An isoleucine on a helix near the end of the target chain sits at the centre of this binding site, within reach of all the nanobody's CDR loops. The target is a transposase from the Terrabacteria group, or possibly one domain of it.

Target sequence: MTKTIPTVDEHNIRQVVGVDVGVNFLAAAYDSQGKTTFFNGRKIKHMRAKYKRMRKTLQQKGTASARRKLKTIGQRENRWMTDVNHAVTKALVRQYGERTLFVLEDLTGIREKTERVRIHDRYETVSWAFYQFRQMLEYKARLHGSKVMVVAPHYTSLTCPKCGHTEKANRNKRTHTFCCRTCGYTSNDDRIGAMNLQRKGIEYIVEGTTQA

Starting nanobody: QVQLQESGGGLVQAGGSLRLSCTTSGFTGRIYADSWFRQAPGEEREFVGAIRLFGYPPDYADSVKGRFTISRDNAKNTFYLQMNSLKTEDTAVYYCAAFRKVLRYTNDEELYDYWGQGTQVTVSS

Predicted complex (target, then binder):
């Protein structure tokens, strides 16, 4: 007996959840009740720092034994990140249930040829982990009668969720604050991306039904 | 083409209850926010409450919190204002309004693109 996976109709979506996967793997979800839920960001940062220190120590030795251990540590870190992505995507689909539209930003497609300064290791790791996260969420969401939408990256952390004004100065990364330069809306900056991703998903649903 | 039509207004005794309905038609897509405003004679129109798509908690003016409840029936393209514990100061023309732009706040009447004609509610002592 083959189980049929249900097809999600966009007209049957009952809620939209914006999911922002940050540079340090801080995952934030913003839902239709106005609630922000944070997933494993602090633990992820601690574990990555631990692996970074271990790699630095071994790289300074430069021996063949150190190079073999570096490969082993890299494989272990990858398995750990895979487990984190599985746990977070599982928690998301369980928390929100069926007929949910999850909205992600596509970080794998960002290529800024004019960028002169890079955070090389972090961007490369985040891009791979984001692609894996997206694939896992798409698969699990389908099994739970939900859907994933991916949007082009476009200033989601700099755009005011209240008035729509976009400006780099809206965000202060040092203080982790967002303050809209136009309307004065103030919030912790970690949730702004998820809020704007949710808004983009709602706009898609509203505009898509007008095209019918 | 787009129409909002209020119904359910009338005369009611103080302490009583009344339910207003707003039926929407002529939209080719979905309405993001539906709201009620009211205007007493000689006063500016004031926000009463709003409901948004996807189950966001309704917003209410402080003057009506706990007494009024907004609900929506998407299958009937209708939303409602249940008014309980009515007071004489609730006497006004009540308007339903709608807009489609996805915004976080709902109490600014300049946001609303579509308005009904209004229905009179009179609360007698």
């Amino acid at each position: 007996m083959t189980k049929t996976i249900p097809t999600v109709d966009e007209h049957n979506i009952r809620q939209v959840v914006g999911v922002d996967v940050g540079v340090n793997f801080l995952a934030a979800a913003y839902d239709s009740q106005g609630k922000t839920t944070f997933f494993n960001g602090r633990k992820i940062k601690h574990m990555r720092a631990k692996y970074k220190r271990m790699r630095k120590t071994l790289q300074q030795k430069g021996t063949a034994s150190a190079r073999r251990k570096l490969k082993t540590i890299g494989q272990r870190e990858n398995r750990w990140m895979t487990d984190v992505n599985h746990a977070v995507t599982k928690a998301l689909v369980r928390q929100y249930g069926e007929r949910t539209l999850f909205v992600l930003e596509d970080l794998t497609g960002i290529r800024e040829k004019t960028e002169r300064v890079r955070i090389h290791d972090r961007y490369e790791t985040v891009s791979w982990a984001f692609y894996q996260f997206r694939q896992m969420l798409e698969y699990k969401a389908r099994l739970h009668g939900s859907k994933v939408m991916v949007v082009a990256p476009h200033y989601t952390s700099l755009t005011c969720p209240k008035c729509g004004h976009t400006e780099k100065a809206n965000r202060n990364k040092r203080t982790h604050t967002f303050c809209c330069r136009t309307c004065g809306y103030t919030s912790n900056d970690d949730r702004i991306g998820a809020m704007n991703l949710q808004r983009k998903g709602i706009e898609y649903i509203v505009e898509g039904t007008t095209q019918a | 083409q787009v129409q909002l039509q209020e119904s359910g207004g009338g005369l009611v005794q103080a302490g009583g209850s009344l339910r207003l309905s707003c039926t929407t038609s002529g939209f080719t897509g979905r309405i993001y926010a539906d709201s009620w405003f009211r205007q007493a004679p000689g006063e500016e129109r004031e926000f009463v409450g709003a409901i948004r798509l996807f189950g966001y908690p309704p917003d209410y003016a402080d003057s009506v919190k706990g007494r009024f409840t907004i609900s929506r029936d998407n299958a009937k393209n209708t939303f409602y204002l249940q008014m309980n514990s009515l007071k004489t100061e609730d006497t006004a023309v009540y308007y339903c309004a709608a807009f489609r732009k996805v915004l976080r706040y709902t109490n600014d009447e300049e946001l609303y693109d579509y308005w009904g004609q209004g229905t009179q509610v009179t609360v007698s002592s």

Residues are numbered sequentially along each chain, not by an antibody scheme. That isoleucine is the target's Ile202, and the starting binder surrounds it with Tyr32, Phe54, Tyr56 and Val102. However plausible they look, the structures and binding effects described here are computed, not measured.

## Trial 1: Changes across CDR1 and CDR2

T28R/G55F/Y56F is expected to enhance affinity greatly. Gly55 offered a backbone hydrogen bond to the target's Gln33, whereas Phe55 lays a ring against Gln198 and Ile202. Tyr56 touched the target's Ile202 and hydrogen-bonded to Gln198. Phe56 gives up both, but stays against Ser32 and adds a backbone hydrogen bond with it. Binder position 28 only grazes the target before and after.

The mutations arrive together, so none can take the credit alone. All three enter the baseline, the best design so far.

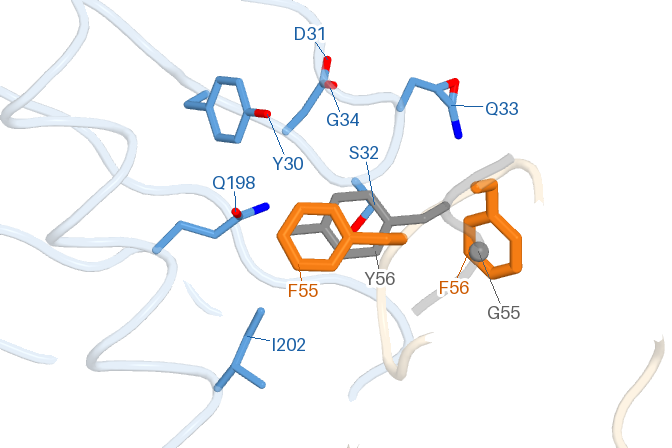
G55F and Y56F near the target's Ser32, Gln198 and Ile202, with old side chains gray, new ones orange and target residues blue. The close-ups each come from a single predicted structure, whose polar contacts are dashed; the text counts only contacts that most of the models share.

## Trial 2: Arginine at position 53

L53R, in CDR2, is expected to reduce affinity. The leucine only brushes the target's Ile202 and Val206. Arginine settles against Val206, but the binder's Arg30 and Arg100 lose their hydrogen bonds to that residue's backbone, and Arg30 leaves the target's Thr209. The longer, charged side chain may displace its neighbours. Leu53 stays.

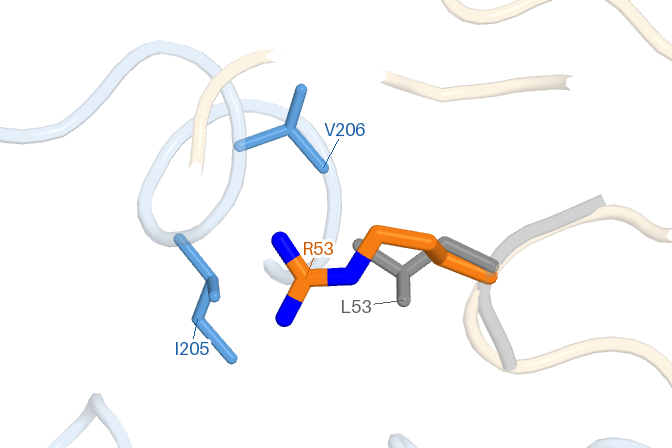
L53R beside the target's Ile205 and Val206.

## Trial 3: Serine at position 55

With F55S, predicted affinity is essentially unchanged. Serine loses the ring's contacts with the target's Gln198 and Ile202 and scarcely reaches Ser32. Its neighbours may compensate: the binder's Phe54 gains a backbone hydrogen bond to Gln198, and Phe56 meets the target's Gln33. The ring at 55 looks dispensable, though the baseline keeps it.

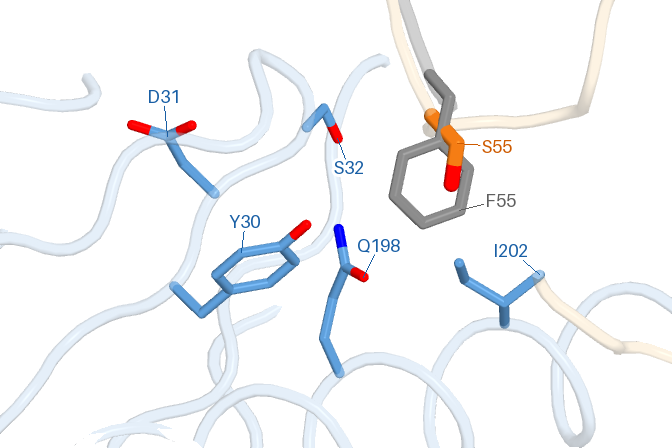
F55S near the target's Ser32, Gln198 and Ile202.

## Trial 4: Tyrosine at position 104

In CDR3, R104Y is expected to enhance affinity. Arginine lay against the target's Pro161, Lys162 and Met195. Tyrosine keeps those partners and adds Tyr30 and Arg199. It also hydrogen-bonds to the target's Gln198 and to the backbones of Pro161 and Met195.

A neutral ring with a polar tip probably suits this space between loop and helix better than a positive charge flanked by lysine and arginine. Tyr104 joins the baseline.

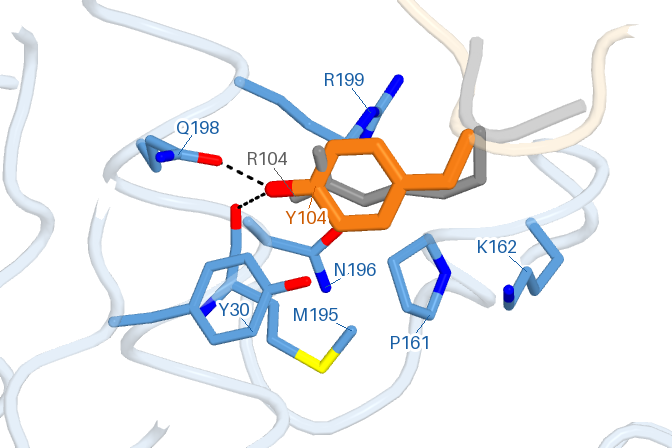
R104Y among the target's Tyr30, Pro161, Met195, Gln198 and Arg199.

## Trial 5: Aspartate at position 102

A large reduction in affinity is expected from V102D. This CDR3 valine rests on the target helix at Arg199, Ile202 and Glu203, with a backbone hydrogen bond to Arg199. With aspartate, the binder can no longer be placed reliably. Pressing a carboxylate against an isoleucine and beside a glutamate is likely costly, even with an arginine nearby. Val102 remains.

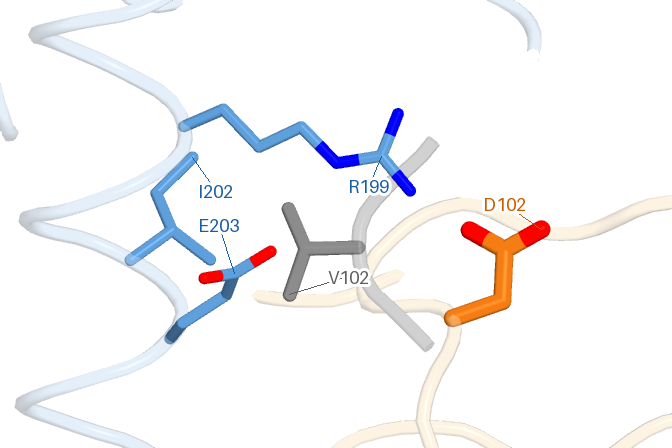
V102D against the target's Arg199, Ile202 and Glu203.

## Trial 6: Positions 29, 54 and 56

G29E/F54N/F56L is expected to reduce affinity sharply, and the baseline stands. No dependable binding arrangement emerges, so the old contacts are the only guide. The binder's Gly29 and Phe56 skim the target in the baseline, while Phe54 nestles among the target's Ile13, Arg14, Gln15, Val16, Ile202 and Ile205. A small, polar asparagine in that largely hydrophobic pocket is the likeliest culprit, although it is not tested alone.

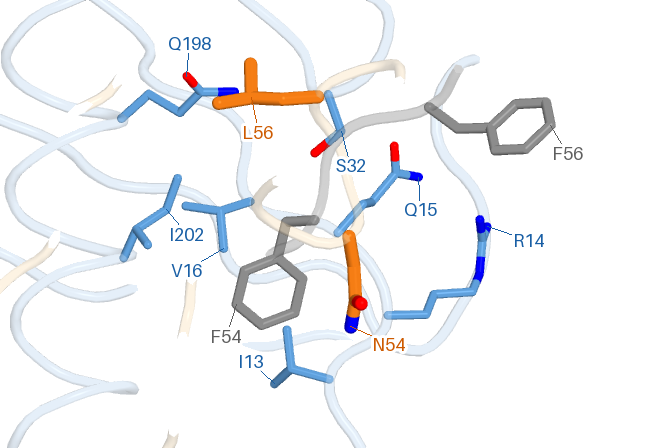
F54N and F56L, laid onto the earlier design's pose, near the target's Ile13, Val16, Ser32 and Ile202.

## Trial 7: Leucine at position 30

R30L is expected to leave affinity about where it is. Both residues lean on the target's Thr209 from CDR1, and leucine adds a backbone hydrogen bond to it. The arginine's charge appears unnecessary, but without a clear gain the mutation is not carried forward.

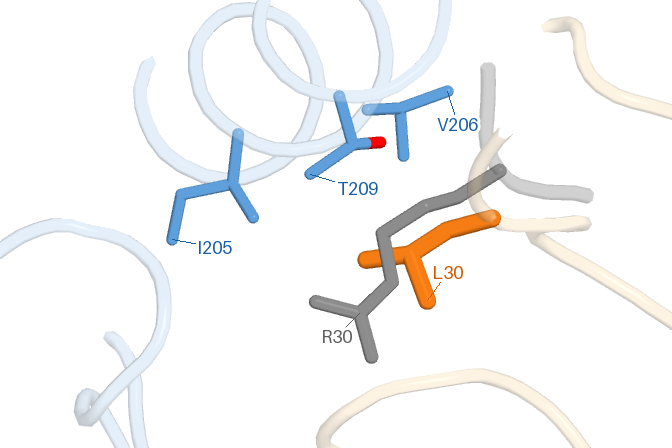
R30L beside the target's Ile205, Val206 and Thr209.

## Trial 8: Aspartate at position 104

Reduced affinity is the prediction for Y104D. Of the tyrosine's target partners, aspartate retains only Lys162, and the hydrogen bonds at this position disappear. The binder's Leu103 also comes away from the target's Lys162 and Cys163. A negative charge might seem attractive beside lysine, but it apparently cannot replace a ring that spans the gap. The baseline keeps tyrosine.

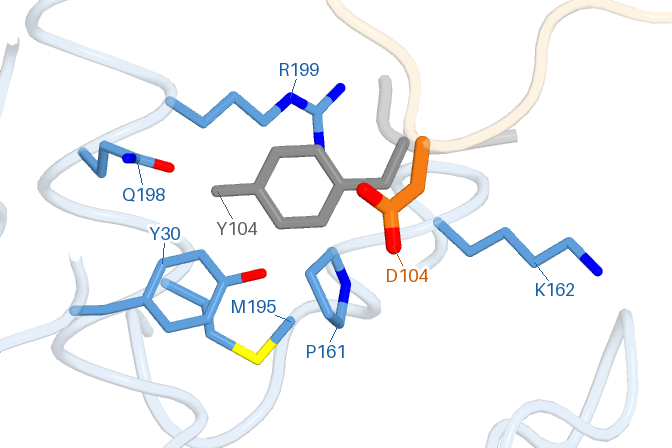
Y104D among the target's Pro161, Lys162, Met195 and Arg199.

## Trial 9: Proline at position 103

L103P is expected to reduce affinity greatly. Leucine lies against the target's Lys162 and Cys163, whereas proline makes only glancing contact with Arg199. Next door, the binder's Tyr104 shifts toward the target's Cys163 and Gly164, losing Tyr30 and its hydrogen bonds to Pro161 and Met195. Proline's constrained backbone may reshape CDR3, compounding the loss of the leucine. The mutation is dropped.

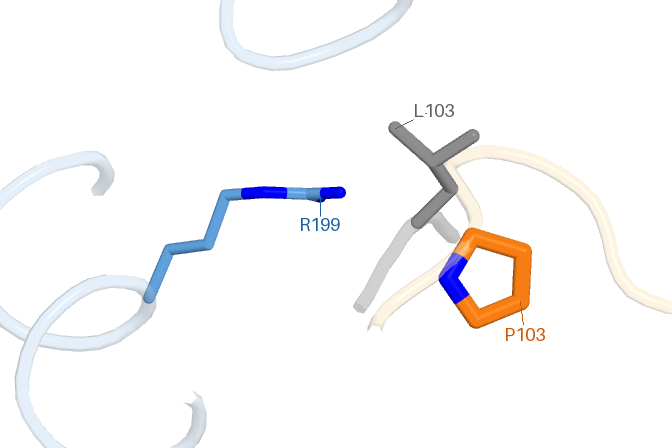
L103P near the target's Arg199, with the old binder laid onto the new pose.

## Trial 10: Valine at position 105

Little change in affinity is expected from Y105V. This CDR3 tyrosine touches the target's Lys162 and Cys183. Valine lets go of Cys183 but stays on Lys162 and forms a backbone hydrogen bond with it, which may offset the smaller surface. The baseline is unchanged.

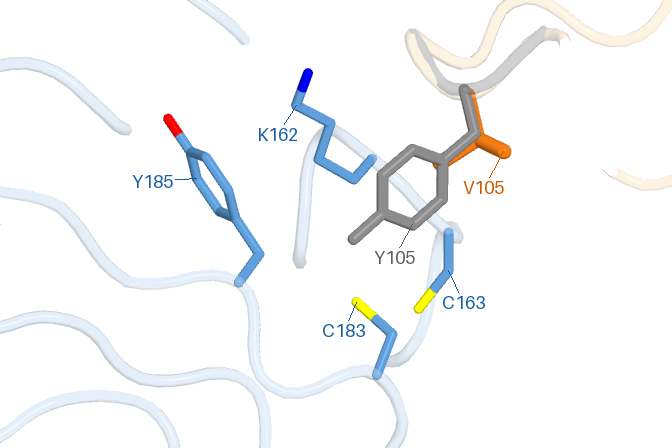
Y105V near the target's Lys162, Cys183 and Tyr185.

## Trial 11: An aromatic residue in each CDR

Together, Y32L/F56Y/Y104W are expected to reduce affinity severely. The variant has no trustworthy modelled position on the target. In the baseline, the binder's Tyr32 covers the target's Ile202, while Phe56 is peripheral. Tryptophan at binder position 104 is bulkier than tyrosine and lacks its hydroxyl, so it may fit poorly, but the other mutations could also be responsible. None is kept.

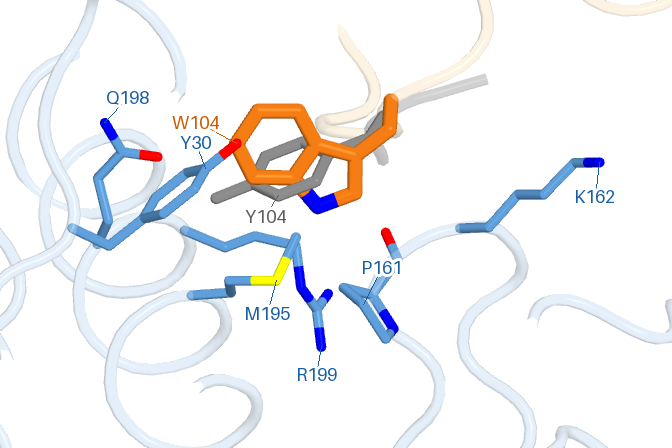
Y104W among the target's Tyr30, Pro161, Met195 and Gln198.

## Trial 12: Phenylalanine at position 105

Y105F makes no appreciable difference to predicted affinity. The ring remains on the target's Lys162 and trades Cys183 for Tyr185. Taken with the valine result, this suggests that neither hydroxyl nor ring is essential here in this baseline. Tyr105 stays.

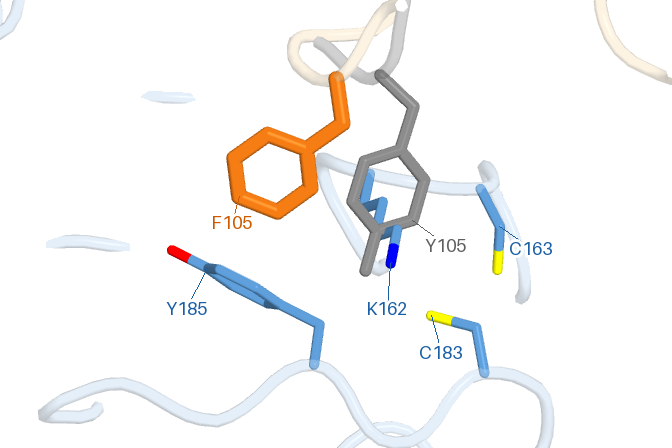
Y105F beside the target's Lys162, Cys183 and Tyr185.

## Trial 13: A cluster in CDR1

G29N/R30D/Y32G is expected to reduce affinity by a wide margin and is set aside. The modelled complex is too uncertain to yield new contacts. Glycine at binder position 32 removes the ring that met the target's Ile202, and aspartate shortens the side chain that lay on Thr209 while reversing its charge. Replacing the binder's Gly29 may also restrict the loop. These effects cannot be separated.

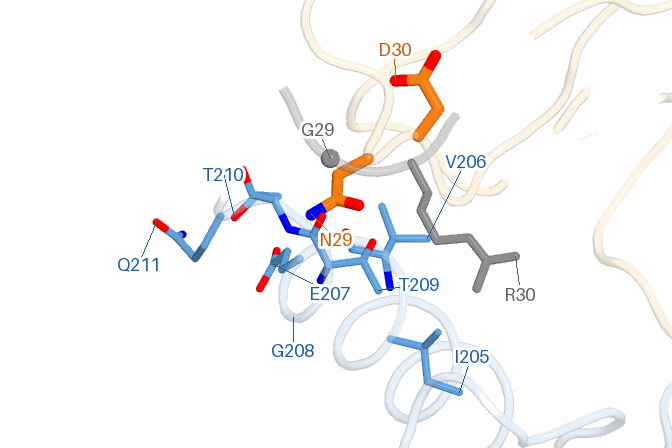
G29N and R30D, laid onto the earlier design's pose, near the target's Val206, Thr209 and Thr210.

## Trial 14: Histidine at position 103

With L103H, affinity is expected to fall. Histidine loses the leucine's contact with the target's Lys162 and hardly reaches Cys163. As with proline, the binder's Tyr104 loses the target's Tyr30 and its backbone hydrogen bond to Pro161. The shared pattern suggests that leucine helps seat its neighbour, and it stays in the baseline.

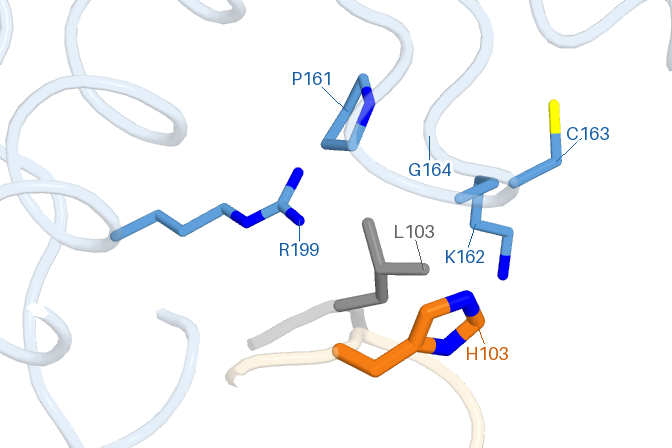
L103H beside the target's Pro161, Lys162 and Cys163.

## Trial 15: Tyrosine at position 107

N107Y, further along CDR3, is expected to enhance affinity greatly and is carried forward. Neither residue makes lasting contact with the target, so direct contacts do not explain the gain.

Elsewhere, the binder's Arg100 regains a hydrogen bond to the backbone of the target's Val206. The binder's Tyr105 hydrogen-bonds to the target's Tyr30 and moves from Cys183 to Tyr185, while Tyr104 gives up the target's Lys162 and its hydrogen bond to Met195. An indirect effect on loop shape is possible.

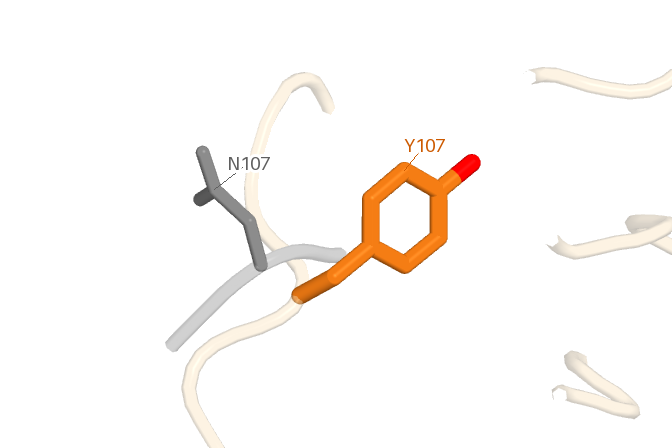
N107Y, with no target residue close enough to be drawn.

## What this target wants

The best design overall carries T28R/G55F/Y56F/R104Y/N107Y. It is expected to bind far more tightly than the start, and its interface is modelled with confidence.

Final nanobody: QVQLQESGGGLVQAGGSLRLSCTTSGFRGRIYADSWFRQAPGEEREFVGAIRLFFFPPDYADSVKGRFTISRDNAKNTFYLQMNSLKTEDTAVYYCAAFRKVLYYTYDEELYDYWGQGTQVTVSS

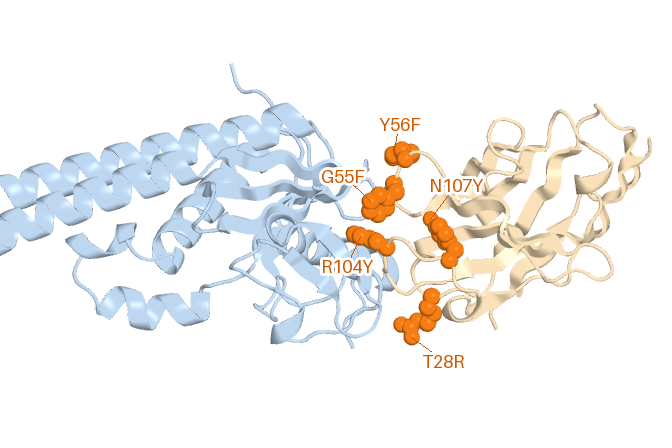
The whole final complex, with the target pale blue, the binder pale orange and side chains that differ from the start as orange spheres.

The predictions favor hydrophobic cover around the target's Ile202. On the binder, that means a compact, nonpolar Val102 and probably aromatic rings at 54 and 32, though those two are changed only in combinations. Between the target's helix and its Pro161 loop, they favor a binder tyrosine at 104, supplying both packing and hydrogen bonds, supported by leucine at 103. Tyrosine is also favored at 107, away from direct contact.

Binder positions 30, 55 and 105 tolerate the single substitutions tried. The changes to avoid, by these predictions, are aspartate at 102 or 104, arginine at 53, and proline or histidine at 103.